# Antibody recognition of an IS6 family transposase

The site on this IS6 family transposase from the Bacillus cereus group posed a mixed chemical problem. Greasy helical side chains lay beside charged ones and a loop with exposed backbone, so an antibody Fv had to cover nonpolar surface while satisfying the polar groups around it. All structures and binding effects described here were computed and, however plausible, have not been measured.

Target sequence: MKYFKGNQFKQNIILIAVGYYCRFSLSYRDVSETLKECGVSVHPTTVIHWVHEYGNLIYQMWKKKDKSTDLLGI

Starting Fv: VH: QVQLQESGPGLVKPSETLSLTCTVSGGPVRFSIWSWIRQPPGKGLEWIGYIDFFETPNYNPSLKSRVTISVDTAKNQFSLNLNSVTAADTAVYYCARIKVIFTESDDATRTFSVWGQGTPVTVSS VL: DIVMTQSPLSLPVTPGEPASMSCRSSQSLEDDDGDNFLDWYLQKPGQSPQLLIYLASTRASGVSDRFSGSGSGTNFTLKISRVEAEDVGVYYCMQHYDDLPTFGPGTKVDIK

Structure prediction before any mutation:
Amino acid sequence: MKYFKGNQFKQNIILIAVGYYCRFSLSYRDVSETLKECGVSVHPTTVIHWVHEYGNLIYQMWKKKDKSTDLLGI
Amino acid sequence: QVQLQESGPGLVKPSETLSLTCTVSGGPVRFSIWSWIRQPPGKGLEWIGYIDFFETPNYNPSLKSRVTISVDTAKNQFSLNLNSVTAADTAVYYCARIKVIFTESDDATRTFSVWGQGTPVTVSS
Amino acid sequence: DIVMTQSPLSLPVTPGEPASMSCRSSQSLEDDDGDNFLDWYLQKPGQSPQLLIYLASTRASGVSDRFSGSGSGTNFTLKISRVEAEDVGVYYCMQHYDDLPTFGPGTKVDIK
Repeated sequence: MKYFKGNQFKQNIILIAVGYYCRFSLSYRDVSETLKECGVSVHPTTVIHWVHEYGNLIYQMWKKKDKSTDLLGI
Repeated sequence: QVQLQESGPGLVKPSETLSLTCTVSGGPVRFSIWSWIRQPPGKGLEWIGYIDFFETPNYNPSLKSRVTISVDTAKNQFSLNLNSVTAADTAVYYCARIKVIFTESDDATRTFSVWGQGTPVTVSS
Repeated sequence: DIVMTQSPLSLPVTPGEPASMSCRSSQSLEDDDGDNFLDWYLQKPGQSPQLLIYLASTRASGVSDRFSGSGSGTNFTLKISRVEAEDVGVYYCMQHYDDLPTFGPGTKVDIK
């Protein structure tokens, strides 16, 4: 998958961030603040870029999971 | 502020399993990225592995066949198991928290920002 | 594996004087965006390591501005503008360009 080739570590964080945005209707700032509590420093504008670039792909991946509990251990 | 403390036996017999626990205080063990690093006597540092947000581990290839890192959310701890130890596994073992900083270029750091005190382990008959 | 080397391995210093040490990698740590994935750690006697510098040149929070990092690609330098007694210990560089973080052998800094 071309969107997630390379650094798996970064891709997992992007998956969580975009998943929160799409699943829980959080603002970009809310997502950035949530990640900060997890030891991940990222600016809200970076989250915006992730949503624009990966949002549809991750939304479709999320829809294939009948249970959405693994994004934040929910 | 997160603090880390290693615990476990200081002496392990050859061929047995080394089991260490890192107790996390000042924050939850969940939703962070945790790592183990070791330092043989009088030598430098060697990364063992980490466990990510999804509890997915990534291990040093030289140790991968023998190592397991796991999280226990009920006890607010994460752990290291290293199977089939030899004298070469004698070291001070550190637990650490990985901090991730995304740059404006969308690059991500993986730095060891918080370290435990370290626990010495000797492998000896 | 990316092999890290450091020189000198032992660095005697005089308080109040500057000090400099180097770190070299077997392949470039610089990505397409110009970021260099090189960190510096200090291990004081009897203590665990502590982060000093990340991304080659950015000081970690709470680290004195006497410490500065520079370099790119395969060659990196850590400088102490004025050495203090508290600066003794072993300085490690570490790369995290790939999925296998590796440390240099360390530079041991002692007061002369």

Binder residues carry the prefix H: (heavy chain) or L: (light chain), and target residues carry none. Numbering runs sequentially along each chain and follows no antibody scheme.

At the start, H:Val100 and H:Phe102 of CDR-H3 made backbone hydrogen bonds with the target loop at Gly39 and Ser41. Their side chains lay against Ile13 and Val40, with H:Phe102 also reaching Lys10, Val42 and Trp50. In CDR-H2, H:Phe53 and H:Phe54 covered Ile16, while several binder residues surrounded Phe9. Each variant was compared with its parent sequence, the best design up to that point.

## H:F53L + H:D106S

Variant H:F53L + H:D106S, assessed against the target, gave a predicted gain in affinity. The smaller H:Leu53 kept Ile16 but released Cys38 and Val40. In CDR-H3, H:Ser106 retained a backbone hydrogen bond to Lys10 while giving up the aspartate's salt bridge to it and its contacts with Trp50. Neighbouring H:Asp107 took over the salt bridge and H:Ala108 settled against Phe9, which may have compensated. This variant became the parent sequence.

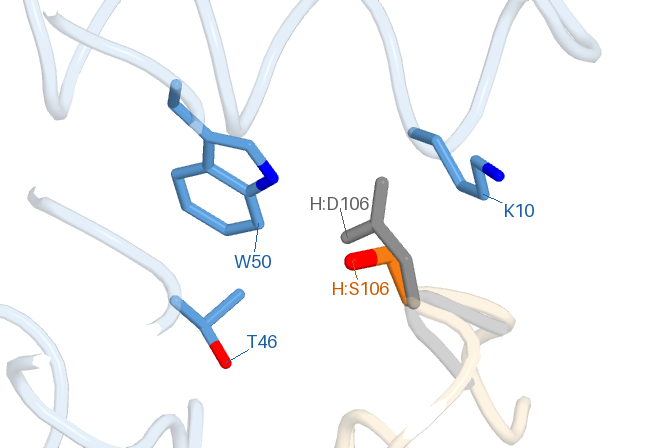
H:D106S near Lys10, Thr46 and Trp50, with the old side chain gray, the new one orange and target residues blue. In every panel, a dashed line is a polar contact in that particular model; the description keeps to bonds found in a majority of the models.

## H:K99E + H:S106D + H:A108E

The complex with the H:K99E + H:S106D + H:A108E variant was predicted to be less tight than the parent's. All three CDR-H3 carboxylates found partners: H:Glu99 engaged Lys36 and Ser41, H:Asp106 paired with Lys10, and H:Glu108 traded alanine's contact with Phe9 for a hydrogen bond to Asn7. However, the pose shifted. Although H:Leu53 and H:Phe54 reached Phe9, H:Tyr50 left it, H:Asp52 lost Asn12 and H:Leu53 lost Ile16. The new polar bonds apparently did not repay this rearrangement.

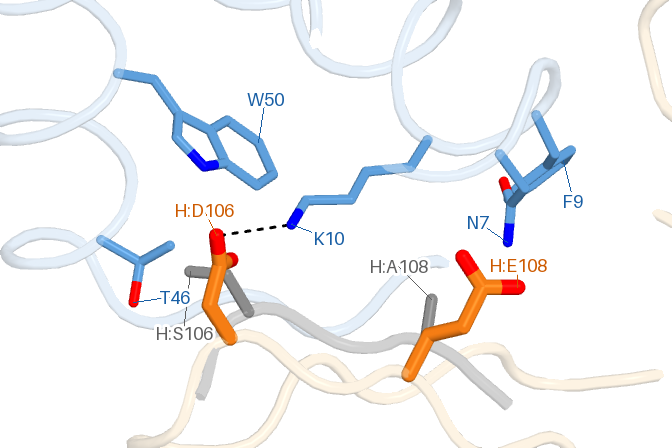
H:S106D and H:A108E with Asn7, Phe9, Lys10, Thr46 and Trp50.

## H:V100T + H:S106D + H:A108E

On the modelled evidence, H:V100T + H:S106D + H:A108E was a loss for binding. Threonine, a polar counterpart of valine, kept the backbone bonds at H:100 but lost Ile13. H:Asp106 bonded to Lys10 and Trp50, and H:Glu108 to Asn7. The pose shifted again, with the same three CDR-H2 losses, suggesting that the shared pair of acids unsettled this parent.

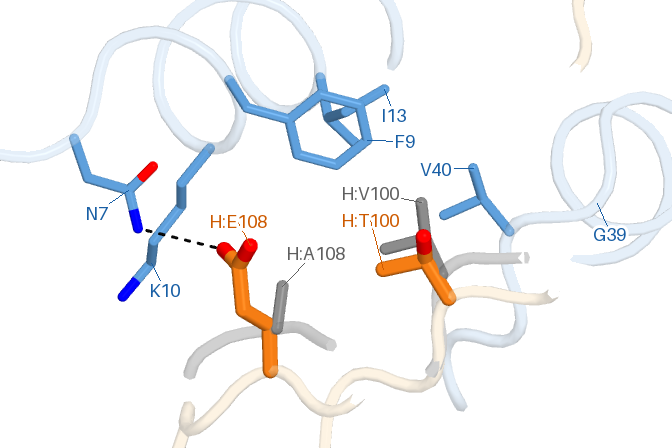
H:V100T and H:A108E with Asn7, Phe9, Lys10, Ile13, Gly39 and Val40.

## H:Y50K + H:R97F + H:D107Q

Predicted binding under H:Y50K + H:R97F + H:D107Q was severely impaired, and no reliable pose emerged. In the parent, H:Tyr50 had rested on Phe9, H:Arg97 at the base of CDR-H3 had skirted Glu37, Cys38 and Gly39, and H:Asp107 had paired with Lys10. An aromatic contact and two charges were removed together, so the cause could not be isolated.

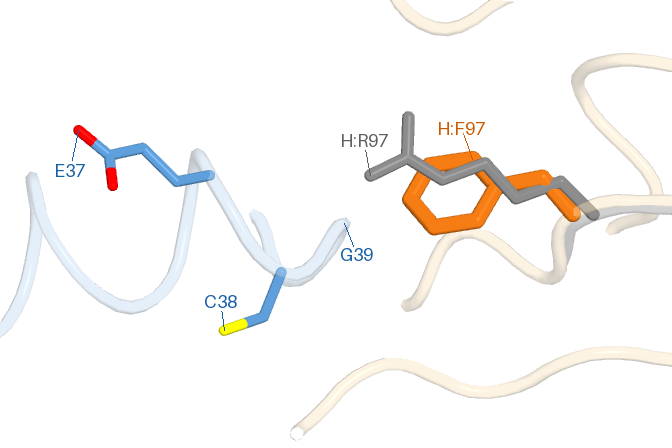
H:R97F beside Glu37, Cys38 and Gly39.

## H:I33S + H:V100T + H:S106D

For H:I33S + H:V100T + H:S106D, the predicted outcome was a gain of affinity. H:Ser33 in CDR-H1 still touched Phe9, and H:Thr100 kept all of valine's contacts, including Ile13. H:Asp106 reclaimed the Lys10 salt bridge from H:Asp107 and hydrogen-bonded to Trp50. CDR-H2 also gained contacts: H:Asp52 with Phe9, H:Leu53 with Ile13 and H:Thr56 with Asn12.

The variant differed from the earlier threonine design only in having H:Ser33 and keeping H:Ala108. Smaller side chains near Phe9 may have allowed a closer fit. It became the parent sequence.

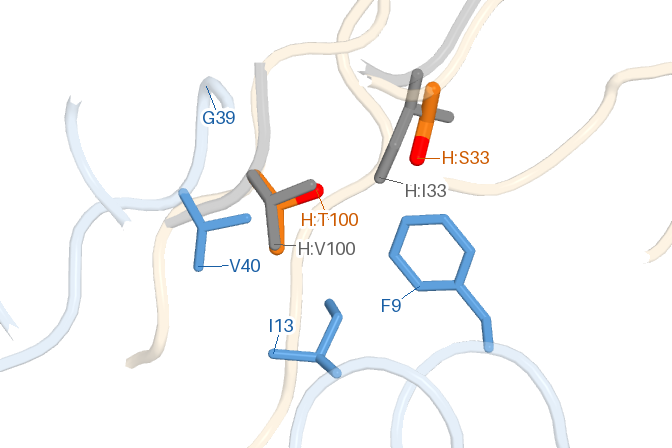
H:V100T and H:I33S with Phe9, Ile13, Gly39 and Val40.

## H:E55R + H:A108E + L:P101F

Variant H:E55R + H:A108E + L:P101F showed a large predicted loss in affinity and had no dependable pose. H:Glu55 in CDR-H2 had only brushed Lys67 and Leu71, while H:Ala108 and L:Pro101 of CDR-L3 had made no lasting target contact. The parent's contacts did not explain so large an effect.

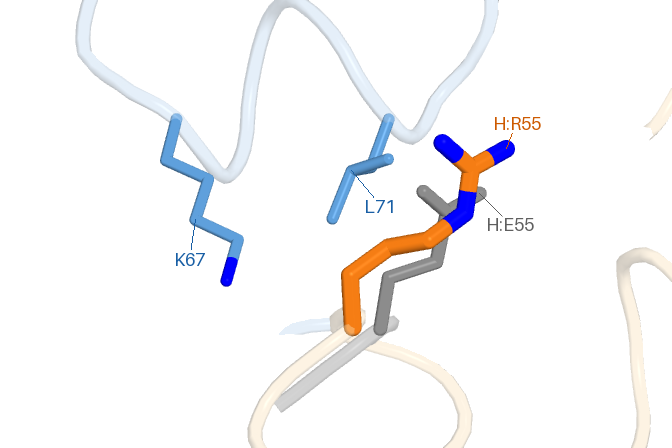
H:E55R near Lys67 and Leu71, with the variant laid onto the parent's pose.

## H:K99E + L:Y97R

The H:K99E + L:Y97R complex was predicted to be far weaker than the parent's. H:Lys99 had grazed Gly39, and the glutamate lay against that residue without forming a salt bridge. L:97, in CDR-L3, stayed clear of the target. The pose shifted, bringing H:Leu53 and H:Phe54 onto Phe9 but parting H:Tyr50 from Phe9 and H:Asp52 from Asn12. An unpaired carboxylate at the interface may have added a desolvation cost.

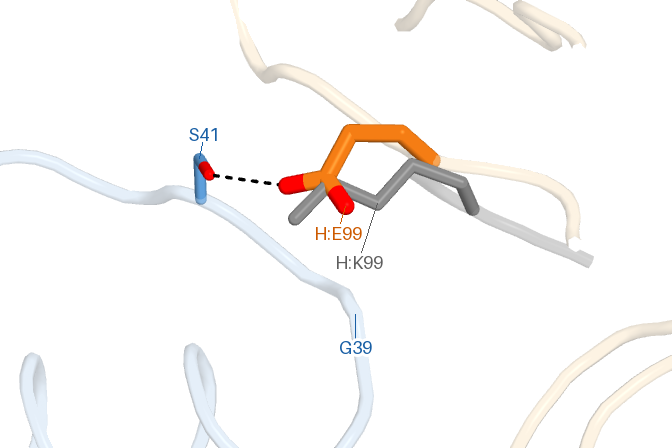
H:K99E beside Gly39 and Ser41.

## H:E55R + H:K99E + H:A108E

In the model, H:E55R + H:K99E + H:A108E made little difference to binding. This time H:Glu99 formed a salt bridge with Lys36 and a hydrogen bond with Ser41, while H:Glu108 bonded to Asn7. H:Arg55 found no steady partner. A shift in pose brought H:Phe54 onto Phe9 and Ile13 but broke the H:Tyr50 contact with Phe9 and those of H:Asp52 with Asn12. Gains and losses seemed to cancel, and the parent was kept.

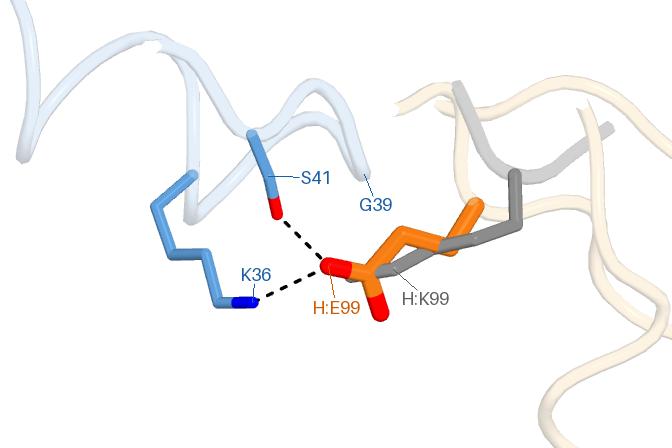
H:K99E with Lys36, Gly39 and Ser41.

## H:L53R + H:R97D + H:T100A

Under H:L53R + H:R97D + H:T100A, computed binding was greatly impaired, and the model settled on no clear pose. Arginine replaced a leucine lying on Asn12, Ile13 and Ile16. Aspartate replaced an arginine that had bonded to the backbone of Glu37, a carbonyl that a carboxylate cannot donate to. Alanine shortened the side chain facing Phe9, Ile13 and Val40. Any of these could have contributed.

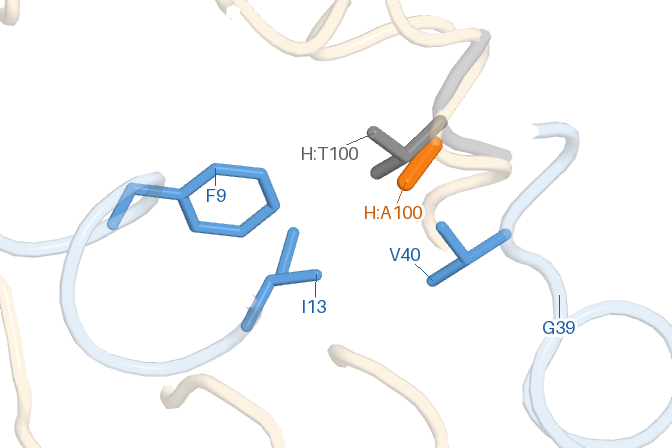
H:T100A with Phe9, Ile13, Gly39 and Val40, the variant laid onto the parent's pose.

## H:K99E + H:A108E + L:P101F

The prediction for H:K99E + H:A108E + L:P101F was a gain of affinity. H:Glu99 again engaged Lys36 and Ser41, and H:Glu108 reached Asn7. As the pose shifted, H:Leu53 and H:Phe54 moved onto Phe9, H:Tyr50 left it, and H:Asp52 let go of Asn12.

L:Phe101 made no steady target contact. Yet the same two glutamates had only broken even alongside H:E55R, so the light-chain change may have acted indirectly, perhaps by altering how the loops were supported. This variant became the parent sequence.

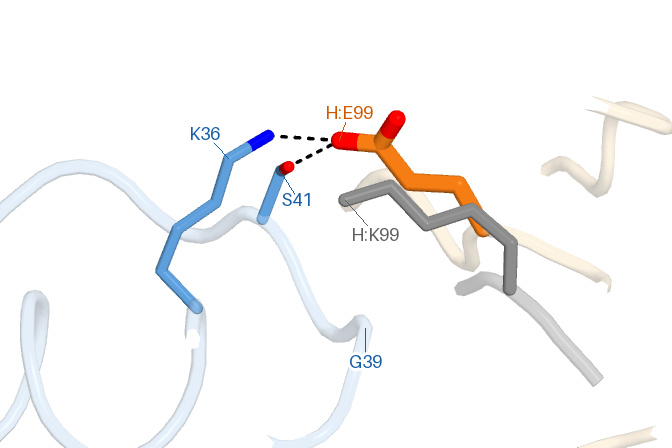
H:K99E beside Lys36, Gly39 and Ser41.

## H:E55R + H:D107T + L:Y97R

Variant H:E55R + H:D107T + L:Y97R left predicted affinity essentially unchanged. None of these positions held the target before or after. H:Leu53 moved from Phe9 and Ile13 to Cys38, which H:Phe31 also reached, and H:Thr103 gained a backbone hydrogen bond to Thr46. The H:Glu99 salt bridge disappeared, suggesting that other contacts could stand in for it. The parent was retained.

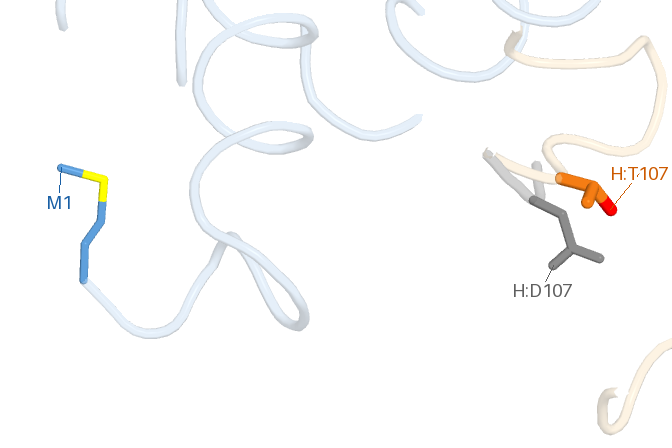
H:D107T with the target's Met1.

## H:P28S + H:E55R + L:H96N

The complex with H:P28S + H:E55R + L:H96N was predicted to be about as tight as the parent's. These positions, in CDR-H1, CDR-H2 and CDR-L3 respectively, remained outside the interface. H:Phe31 gained Cys38 while H:Leu53 lost Phe9 and Ile13, an apparently even exchange that left the parent in place.

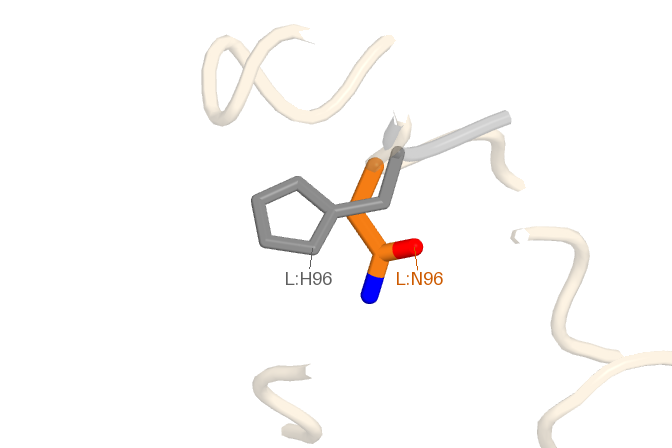
L:H96N, with no target residue close enough to draw.

## H:P28S + H:E55R

By the calculation, H:P28S + H:E55R was neutral for binding and was not carried forward. Neither residue engaged the target, and H:Leu53 again left Phe9 and Ile13, here joining H:Phe31 on Cys38. Comparison with the preceding variant indicated that L:H96N had mattered little.

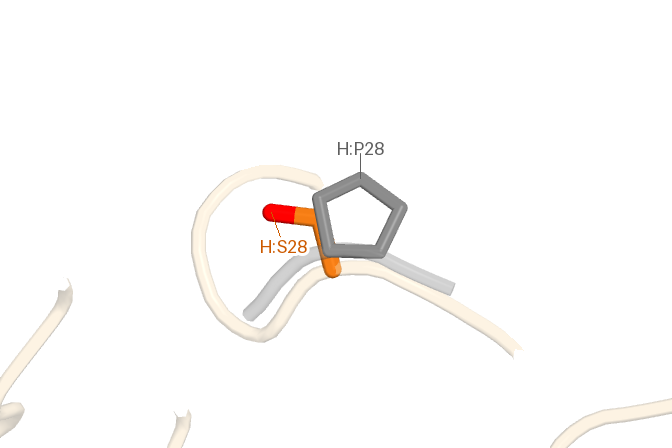
H:P28S, with no target residue near enough to show.

## H:L53I + H:F102G

Modelled binding under H:L53I + H:F102G was sharply impaired, with no trustworthy pose. H:Phe102 had spanned Phe9, Lys10, Ile13, Val40, Val42 and Trp50. Glycine would leave that surface uncovered and loosen the backbone that bonded to Ser41. This seemed a likelier cause than exchanging leucine for its isomer beside Phe9 and Ile13, though the changes were not separated.

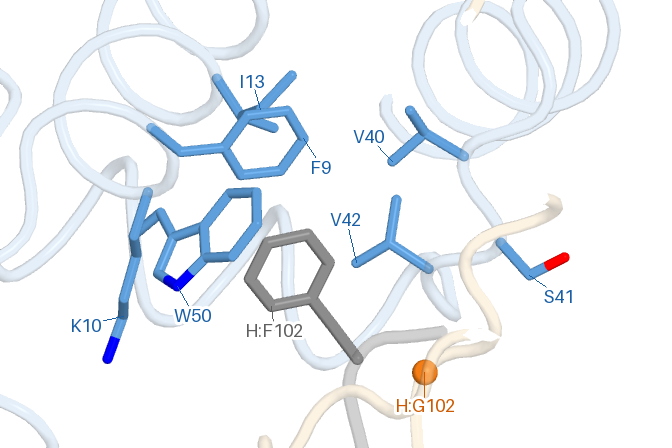
H:F102G with Phe9, Lys10, Ile13, Val40, Ser41, Val42 and Trp50, the variant laid onto the parent's pose.

## H:R97Q + H:E99D + H:I101L

For H:R97Q + H:E99D + H:I101L, the computed outcome was a large loss of affinity. The Fv adopted a different pose. H:Gln97 lost arginine's bond to Glu37 and merely grazed Phe9, H:Asp99 lay against Gln8 instead of Lys36 and Ser41, and H:Leu101 lost isoleucine's contact with Ser41. Although each change was modest, together they appeared to alter reach and shape enough to dislodge CDR-H3.

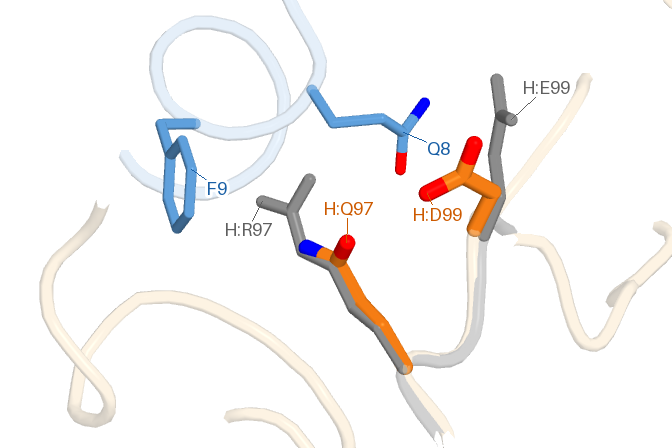
H:E99D and H:R97Q near Gln8 and Phe9, with the parent laid onto the new pose.

## H:R97F + H:R110F

Variant H:R97F + H:R110F brought a large predicted loss in affinity. H:Phe97 rested on Gly39 but could not replace the hydrogen bond to the Glu37 backbone. H:Phe110 in CDR-H3 lay against Phe9, which the arginine had scarcely reached, while H:Phe102 lost that contact. H:Ser32 gained a bond to the Cys38 backbone and H:Thr100 reached Val40, but the added contacts seemingly could not replace what the arginines had supplied.

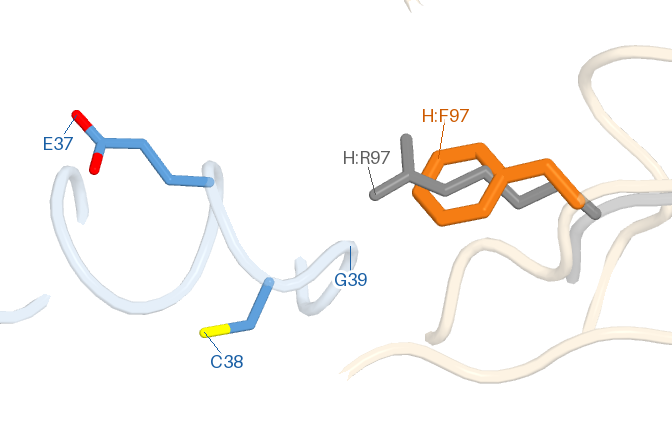
H:R97F with Glu37, Cys38 and Gly39.

## H:F54Y + H:F102Q + H:D106T

The H:F54Y + H:F102Q + H:D106T complex was predicted to be much weaker than the parent's, and its pose was unresolved. Tyrosine added a hydroxyl to a ring that had covered Phe9, Asn12, Ile13 and Ile16. Glutamine put a polar amide in place of the H:102 ring, and threonine removed the carboxylate serving Lys10 and Trp50. Reduced nonpolar complementarity was a plausible cause, but no single change could be blamed.

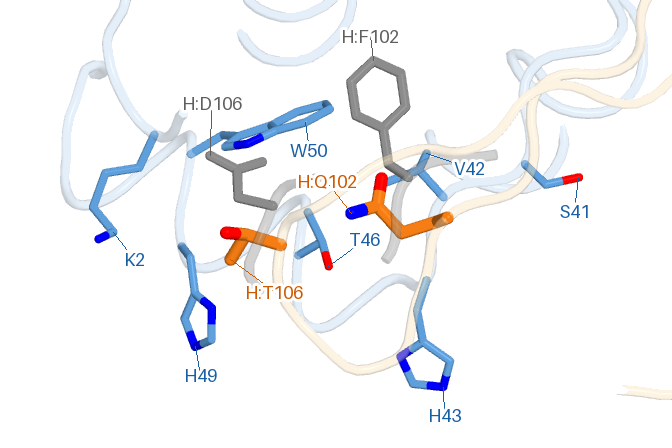
H:F102Q and H:D106T with Lys2, Ser41, Val42, His43, Thr46, His49 and Trp50, the variant laid onto the parent's pose.

## The resulting design

The best design overall carried H:I33S + H:F53L + H:K99E + H:V100T + H:A108E + L:P101F, with H:Asp106 restored. Its interface was confidently modelled, and it was predicted to bind far better than the starting Fv.

Final Fv: VH: QVQLQESGPGLVKPSETLSLTCTVSGGPVRFSSWSWIRQPPGKGLEWIGYIDLFETPNYNPSLKSRVTISVDTAKNQFSLNLNSVTAADTAVYYCARIETIFTESDDETRTFSVWGQGTPVTVSS VL: DIVMTQSPLSLPVTPGEPASMSCRSSQSLEDDDGDNFLDWYLQKPGQSPQLLIYLASTRASGVSDRFSGSGSGTNFTLKISRVEAEDVGVYYCMQHYDDLFTFGPGTKVDIK

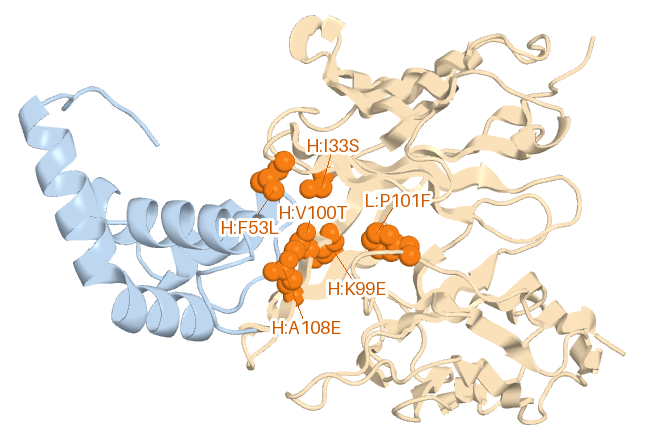
The whole final complex, with the target pale blue, the binder pale orange and side chains that differ from the start as orange spheres.

## What the target asks of a binder

The predictions favored a nonpolar core: an aromatic ring at H:102 reaching from Phe9 to Trp50, with H:Leu53 and H:Phe54 covering Phe9 and Ile13. The backbones of H:100 and H:102 paired with Gly39 and Ser41. A compact branched residue, valine or threonine, suited H:100, and H:Ile101 lay against Ser41.

Around this core they favored arginine at H:97, donating to the Glu37 backbone, and acids at H:99, H:106 and H:108 facing Lys36, Lys10 and Asn7. The acids depended on context, since the same three accompanied a predicted loss before H:Ser33, H:Thr100 and L:Phe101 were present.

The clearest things to avoid were replacing H:Arg97 and making H:102 small or polar. Every such variant suffered a large predicted loss, although each also carried other changes. Changes at H:28, H:55, H:107, L:96 and L:97 offered no predicted benefit in the best design, and extra salt bridges or aromatic contacts did not by themselves ensure a better prediction.